The binder covers a patch of a bacterial cell division inhibitor formed by a helix near the N terminus, the loop leading into it, and several neighbouring loops. Acidic side chains lie here alongside exposed prolines.

The target sequence is MTRTVELTTWLDAPPEAVWDHAQTSALLRHVAAPLIRFVPCGGRFPRRWTPGEYRAWMFVFGILPIGWQVIGIEFPTSPPTAHVLRDNGHSPFVRRWDHWVEIAPGDGCTRYTDRVHIDAGMLTPLVAGFARLFYAHRQKRWRALAKNGFHALRK

The starting binder is DEETVDPATGRRRRRIELPGNIIVYIVVVDNADGSTTYDIYIEYVDKDGNWRWYEIRFEEKAQ

Folding the sequences together gives this model.
Amino acid sequence: MTRTVELTTWLDAPPEAVWDHAQTSALLRHVAAPLIRFVPCGGRFPRRWTPGEYRAWMFVFGILPIGWQVIGIEFPTSPPTAHVLRDNGHSPFVRRWDHWVEIAPGDGCTRYTDRVHIDAGMLTPLVAGFARLFYAHRQKRWRALAKNGFHALRK
Amino acid sequence: DEETVDPATGRRRRRIELPGNIIVYIVVVDNADGSTTYDIYIEYVDKDGNWRWYEIRFEEKAQ
């Protein structure tokens, strides 16, 4: 059955800056490292995401290949006070990896939420456990980026 | 630096880079009741080299 994993953190940066960076492939590479490295199956990722499907090889700790994932970028309708990005994804072993990013103003901060809906059959509890660790890792790196004005991405 | 308009919500957004590592975001939303919300975010680097930011928000009543 489907399981949902949701994590929320608060970022010390303007919502508009968080949203700008959330739309870039450089941000994905940075917040996933070093746990997961994504390598496009062909060509290069665009600098800024456009709607569409992107197939990528995944490497744990940058060296152990674990197959490919489809990244399905969508920009769903959002409330006027928030920004929403969707990665409606899947892979050979995970039938549904439907990831929603919600970015909203907070009191002196930005509220950043990762929510993922997972269906991997009998493996769903294991994949959900990994998802929680993965997004916790990503959010830790998001917090560090925001605190330093996203300087590490401006190279 | 150009204004963008979200066609689904009508949100207007400008990002302006100024000399001295200053970035200004201006967000304008016309609300259903006729009022207008302005959210202005300013990012800057202080004299010690640290990134800082603050927000100015106000609402203009409907006419």

All structures and binding effects described here come from computation, not from experiment. Each round makes replacements in the best binder so far, the incumbent, and the variant takes over only if it is predicted to do better.

With Arg15Lys+Trp53Leu in place in round 1, the target is predicted to be engaged far less well than by the starting binder. On the binder's second strand, Arg15 forms a salt bridge with target Asp20. On its fifth, Trp53 hydrogen-bonds to target Asp12 and lies against Ala13, Pro14, Gly108 and Cys109. The variant cannot be placed reliably. Lysine keeps the charge, whereas leucine lacks both the broad ring and its hydrogen-bond donor, so the tryptophan may be the greater loss.

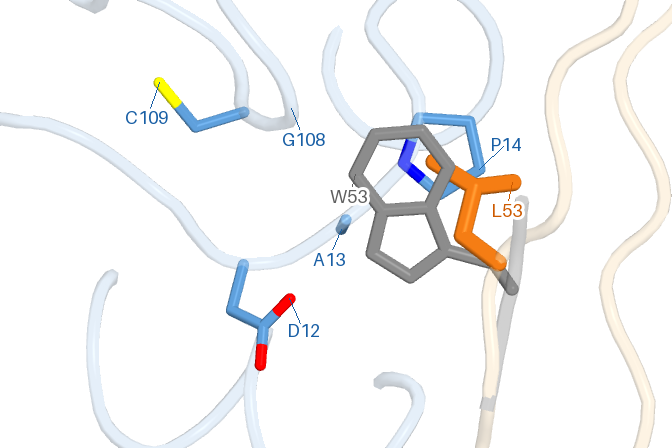
Trp53Leu, laid onto the earlier pose, by target Asp12, Pro14 and Cys109, with the old side chain gray, the new one orange and target residues blue. The close-ups each come from a single predicted structure, whose polar contacts are dashed; the description keeps to bonds found in a majority of the models.

In round 2, the Ile23Trp+Tyr25Asn variant has a much weaker modelled hold on the target. Both positions are on the binder's third strand, where Ile23 only grazes target Arg154 and Tyr25 rests on Glu16 and Ala17 of the target helix. No dependable pose emerges. Asparagine may be too small to cover the helix, or tryptophan too bulky for its site.

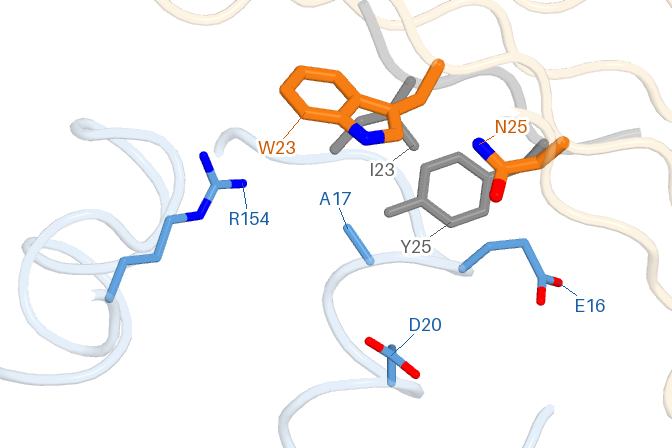
Ile23Trp+Tyr25Asn near target Glu16, Ala17, Asp20 and Arg154.

For Ala8Ser+Asp48Asn in round 3, the model expects binding to fall. Neither binder loop position has a steady target contact beforehand, and afterwards Ser8 merely brushes target Phe75 through Ser78. Elsewhere, binder Arg13 loses its hydrogen bond to the backbone of target Glu16, and Trp53 trades packing on target Asp12 for Pro15. The cost may be indirect, through a small shift in how the binder sits.

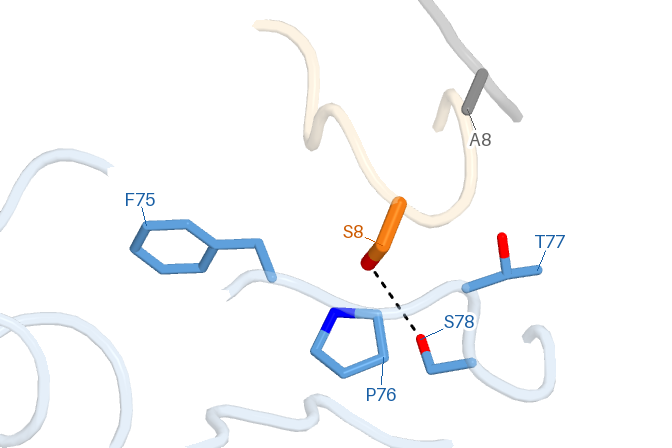
Ala8Ser beside target Phe75 through Ser78, with the old binder laid onto the new pose.

Adding Arg13Tyr+Val27Ala in round 4 should make binding far weaker. Arg13, on the binder's second strand, forms salt bridges with both Glu16 and Asp20 of the target, while third-strand Val27 leans on Glu16. Tyrosine offers no charge and alanine less surface, either of which could explain why the variant finds no convincing position.

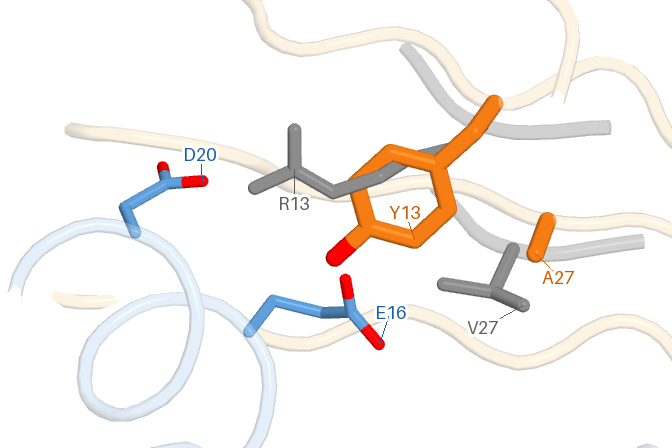
Arg13Tyr+Val27Ala, laid onto the earlier pose, at target Glu16 and Asp20.

For the Tyr25His+Glu43Trp variant of round 5, predicted affinity relative to the incumbent falls steeply. Binder Tyr25 again gives up its place over the helix, and fourth-strand Glu43, which touches target Pro14, becomes much larger. The pose is uncertain, so lost coverage and crowding both remain possible causes.

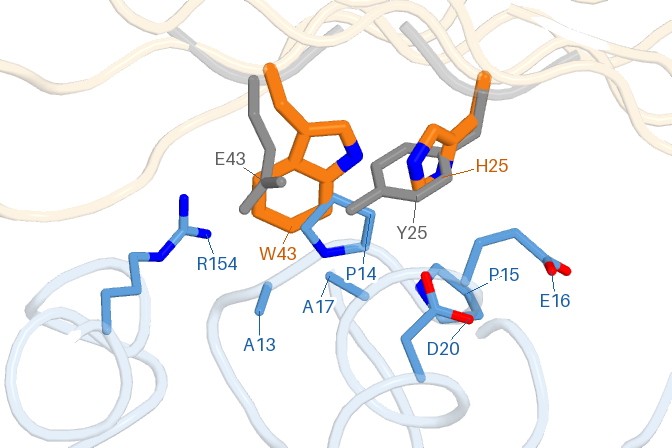
Tyr25His+Glu43Trp, laid onto the earlier pose, near target Pro14, Glu16 and Ala17.

With Arg13Pro+Tyr41Phe in round 6, modelled engagement is worse than the incumbent's. Tyr41, on the binder's fourth strand, spans target Pro14, Pro15 and Glu16, and phenylalanine removes only its hydroxyl. Proline removes the charge that Arg13 offers the target's acids and tends to disrupt strands. That looks the harsher change, but there is no trustworthy pose to confirm it.

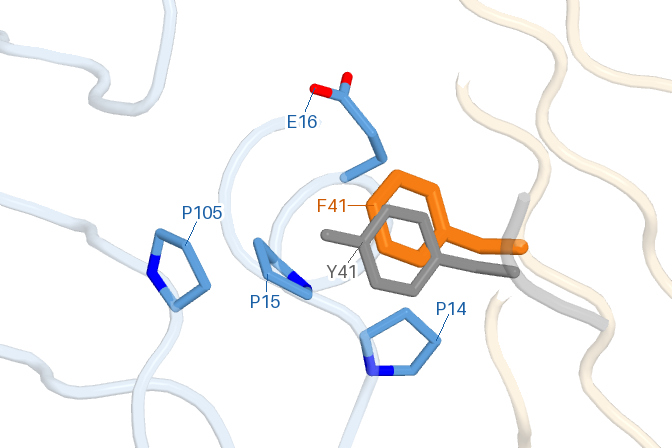
Tyr41Phe by target Pro14, Pro15, Glu16 and Pro105.

In round 7, the Thr9Arg+Trp51Asn variant has a much stronger predicted hold. Thr9, in a binder loop, hardly reaches target Ser78. Arg9 hydrogen-bonds to that serine and to the backbone of target Pro79 and Ala82, and lies along Pro80. Fifth-strand Asn51 touches target Asn148 and Gly149 as the tryptophan did, and binder Trp53 adds target Pro15. Arginine's reach and multiple donors suit a loop with exposed carbonyls and probably explain the gain, although neither replacement is tested alone. This variant becomes the incumbent.

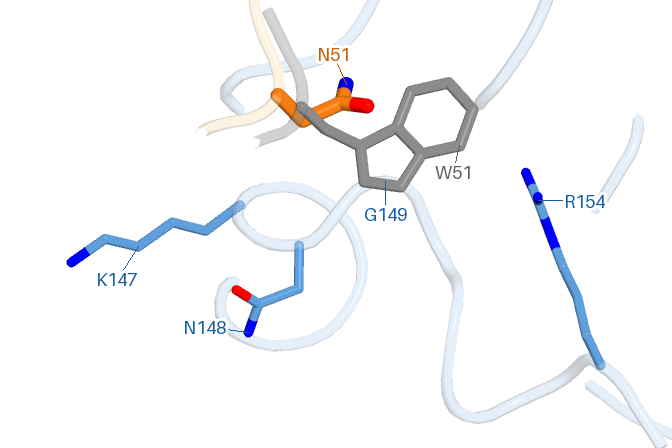
Trp51Asn beside target Lys147, Asn148, Gly149 and Arg154.

For Arg11Glu+Asn51His in round 8, the model expects binding to fall sharply. In the incumbent, second-strand Arg11 links two parts of the target, with a salt bridge to Glu16 and hydrogen bonds to His83 and the Pro80 backbone. Glu11 manages only a bond to the backbone of target Thr81, and binder Arg13 loses its salt bridge to target Asp20. Since His51 retains the contacts of Asn51, the charge reversal beside an acidic surface is the likelier cause.

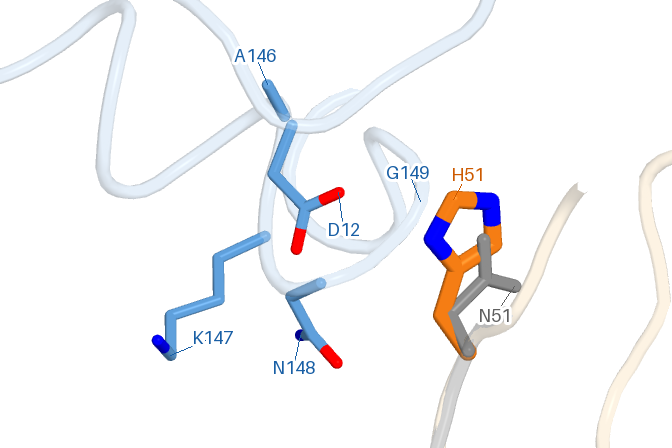
Asn51His near target Asp12, Asn148 and Gly149.

Adding Glu2Arg+Tyr41His in round 9 should weaken binding greatly. Glu2, on the binder's first strand, makes no lasting contact with the target, so suspicion falls on position 41, where a smaller, more polar ring may cover target Pro14 and Pro15 poorly. The variant's placement is too uncertain to show this directly.

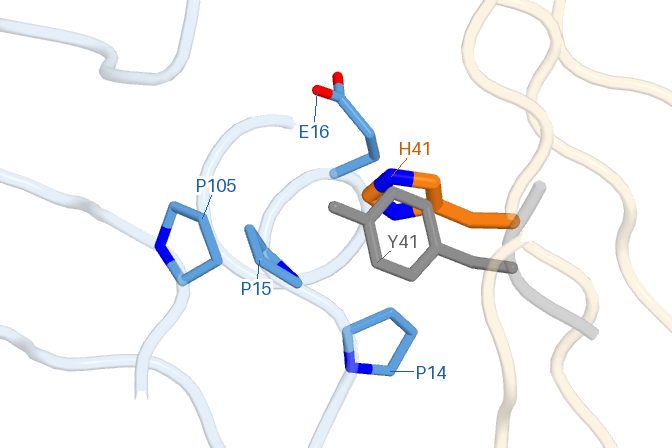
Tyr41His by target Pro14, Pro15, Glu16 and Pro105.

For the Gly20Asp+Val29Ile variant of round 10, predicted affinity rises. Binder position 20 lies in a loop and has no steady target contact with either residue. On the third strand, Val29 touches target Pro80, and Ile29 extends that contact to Thr81. The extra carbon plausibly improves the fit, though an indirect contribution from the aspartate cannot be excluded. Both replacements are carried forward.

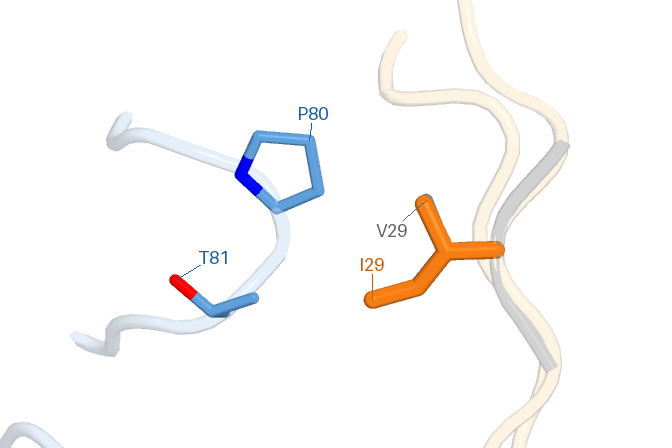
Val29Ile against target Pro80 and Thr81.

With Arg13Lys+Tyr41Arg in round 11, the target is predicted to be engaged far less well, and no clear pose results. Lysine preserves the charge at binder position 13 but may not bridge target Glu16 and Asp20 as arginine's forked tip does. Arg41 meanwhile substitutes a flexible, charged chain for the ring on the target's prolines.

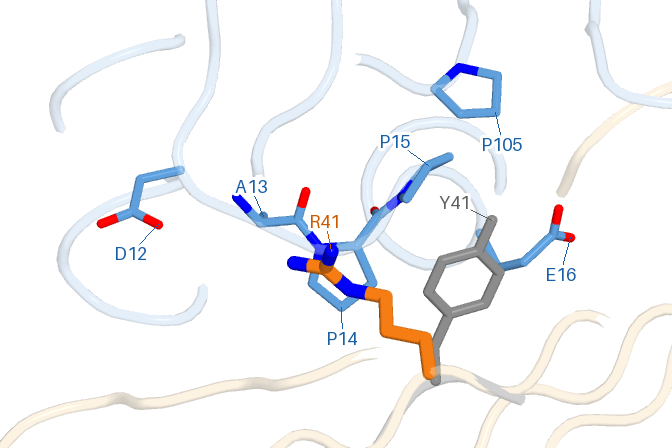
Tyr41Arg, laid onto the earlier pose, near target Pro14, Pro15 and Glu16.

In round 12, the Arg13Asn+Trp53Leu variant has a far weaker computed hold and no settled position. Asparagine is short and neutral, a poor partner for the target's two acids, and leucine presumably cannot span the surface from target Asp12 to Cys109. Two well-connected binder residues are lost together, so their shares of the damage are unknown.

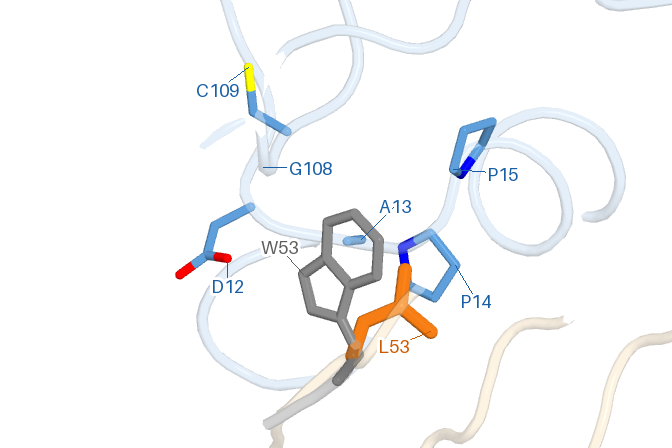
Trp53Leu, laid onto the earlier pose, among target Asp12 through Pro15, Gly108 and Cys109.

For Ile23Asn+Val27Leu in round 13, the model expects a large fall in binding. Locally things look favorable: binder Asn23 hydrogen-bonds to target Arg154, Leu27 still touches target Glu16, and Asn51 gains bonds to the target backbone. However, binder Arg9 loses its bonds to target Ser78 and Pro79 and its packing on Pro80. Gains at one edge seem not to repay a loosened grip at the other.

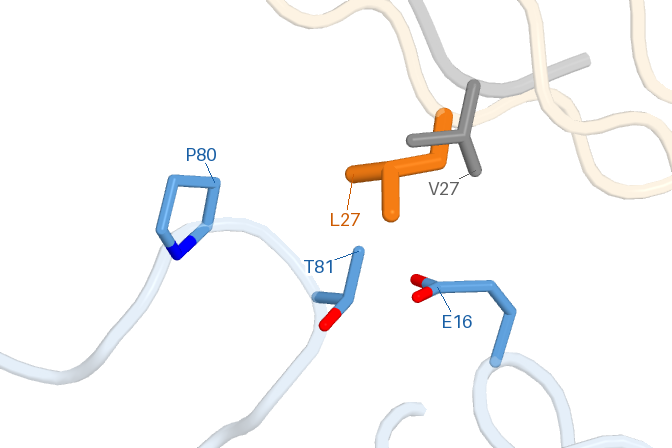
Val27Leu near target Glu16, Pro80 and Thr81.

Adding Tyr41Glu+Glu43Ser in round 14 should make binding weaker. Binder Ser43 still touches target Pro14. Glu41 gains a hydrogen bond to the backbone of target Glu16, but it loses Pro15 and brings its negative charge close to that of Glu16. Repulsion and reduced coverage probably outweigh this bond and the new ones made by binder Tyr25 and Asn51.

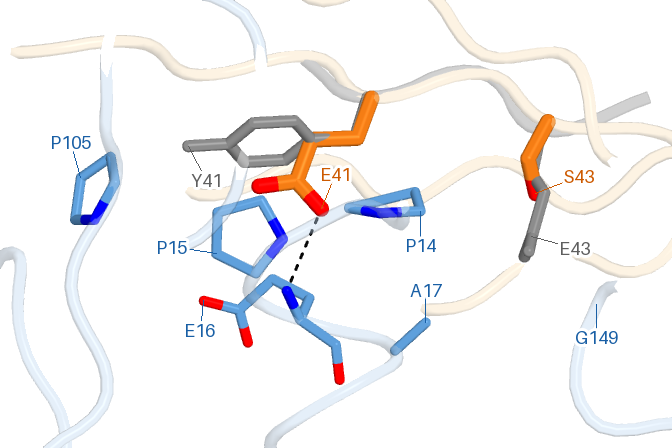
Tyr41Glu+Glu43Ser by target Pro14, Pro15 and Glu16.

For the Arg11Glu+Tyr41Gly variant of round 15, predicted affinity drops a long way. The binder loses the arginine linking target Glu16 to Pro80 and His83, and glycine leaves no side chain over target Pro14 and Pro15. Either loss could account for the absence of a credible pose.

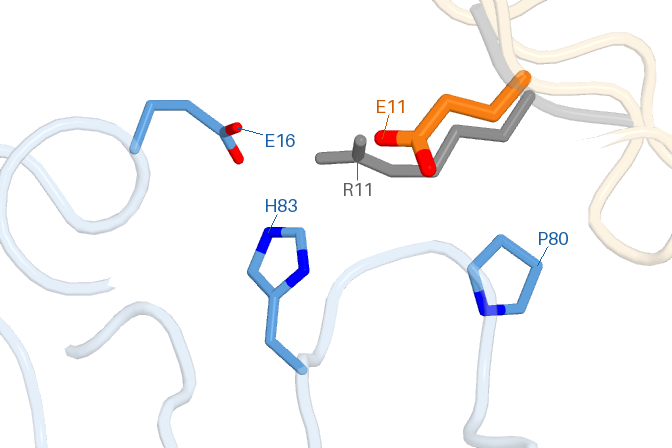
Arg11Glu, laid onto the earlier pose, near target Glu16, Pro80 and His83.

With Tyr41Phe+Glu43Lys in round 16, modelled engagement is much worse than the incumbent's. Binder Phe41 keeps the tyrosine's contacts. Lys43 leaves target Pro14, bonds to the Gly149 backbone and approaches the like-charged Arg154, while binder Tyr25 also slips off Pro14. This points to the lysine, although phenylalanine is not cleared, since it has appeared only in variants that fare worse.

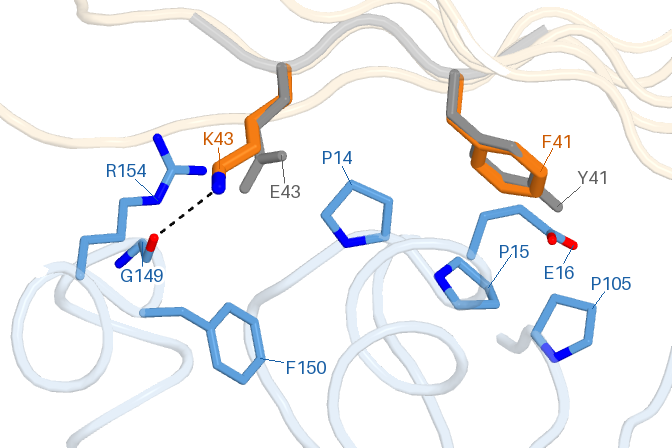
Tyr41Phe+Glu43Lys near target Pro14, Glu16, Gly149 and Arg154.

In round 17, the Thr4Glu+Glu43Ile variant has a stronger predicted hold. First-strand Thr4 has no steady partner, whereas Glu4 forms a salt bridge with target Arg48, despite lying near the target's Asp20. Ile43 stays on target Pro14, where a compact nonpolar group should suit the proline ring. Binder Tyr25 shifts from Pro14 to touch and hydrogen-bond with target Asp20. Either replacement may supply the gain, and both are kept.

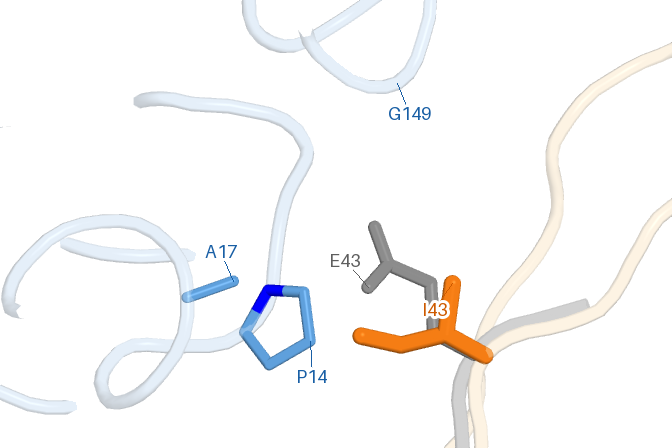
Glu43Ile by target Pro14, Ala17 and Gly149.

This variant is the best overall. It carries Thr4Glu+Thr9Arg+Gly20Asp+Val29Ile+Glu43Ile+Trp51Asn, has a confidently modelled interface, and is predicted to bind far better than the starting design.

Its sequence is DEEEVDPARGRRRRRIELPDNIIVYIVVIDNADGSTTYDIYIIYVDKDGNNRWYEIRFEEKAQ

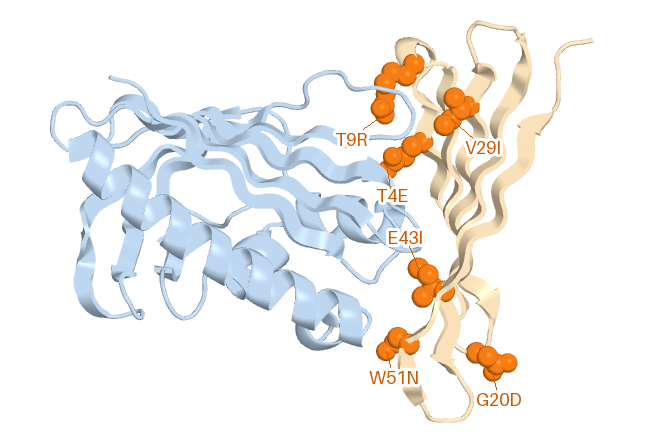
The whole final complex, with the target pale blue, the binder pale orange and side chains that differ from the start as orange spheres.

Because the replacements come in pairs, preferences at single positions remain inferences. The predictions favor arginines at binder positions 11, 13 and 15, facing the target's acidic Glu16 and Asp20, and another at position 9 to bond with the loop around target Pro80, backed by isoleucine at 29. They favor broad aromatic side chains, Tyr25, Tyr41 and Trp53, over the target stretch from Asp12 to Asp20, with compact nonpolar Val27 and Ile43 alongside. At the margins, the best binder uses Glu4 to reach target Arg48 and a small polar Asn51 beside target Asn148. The predictions argue against acids at binder positions 11 and 41, lysine at 43 near target Arg154, shrinking the aromatic residues, and winning peripheral hydrogen bonds at the expense of Arg9's grip.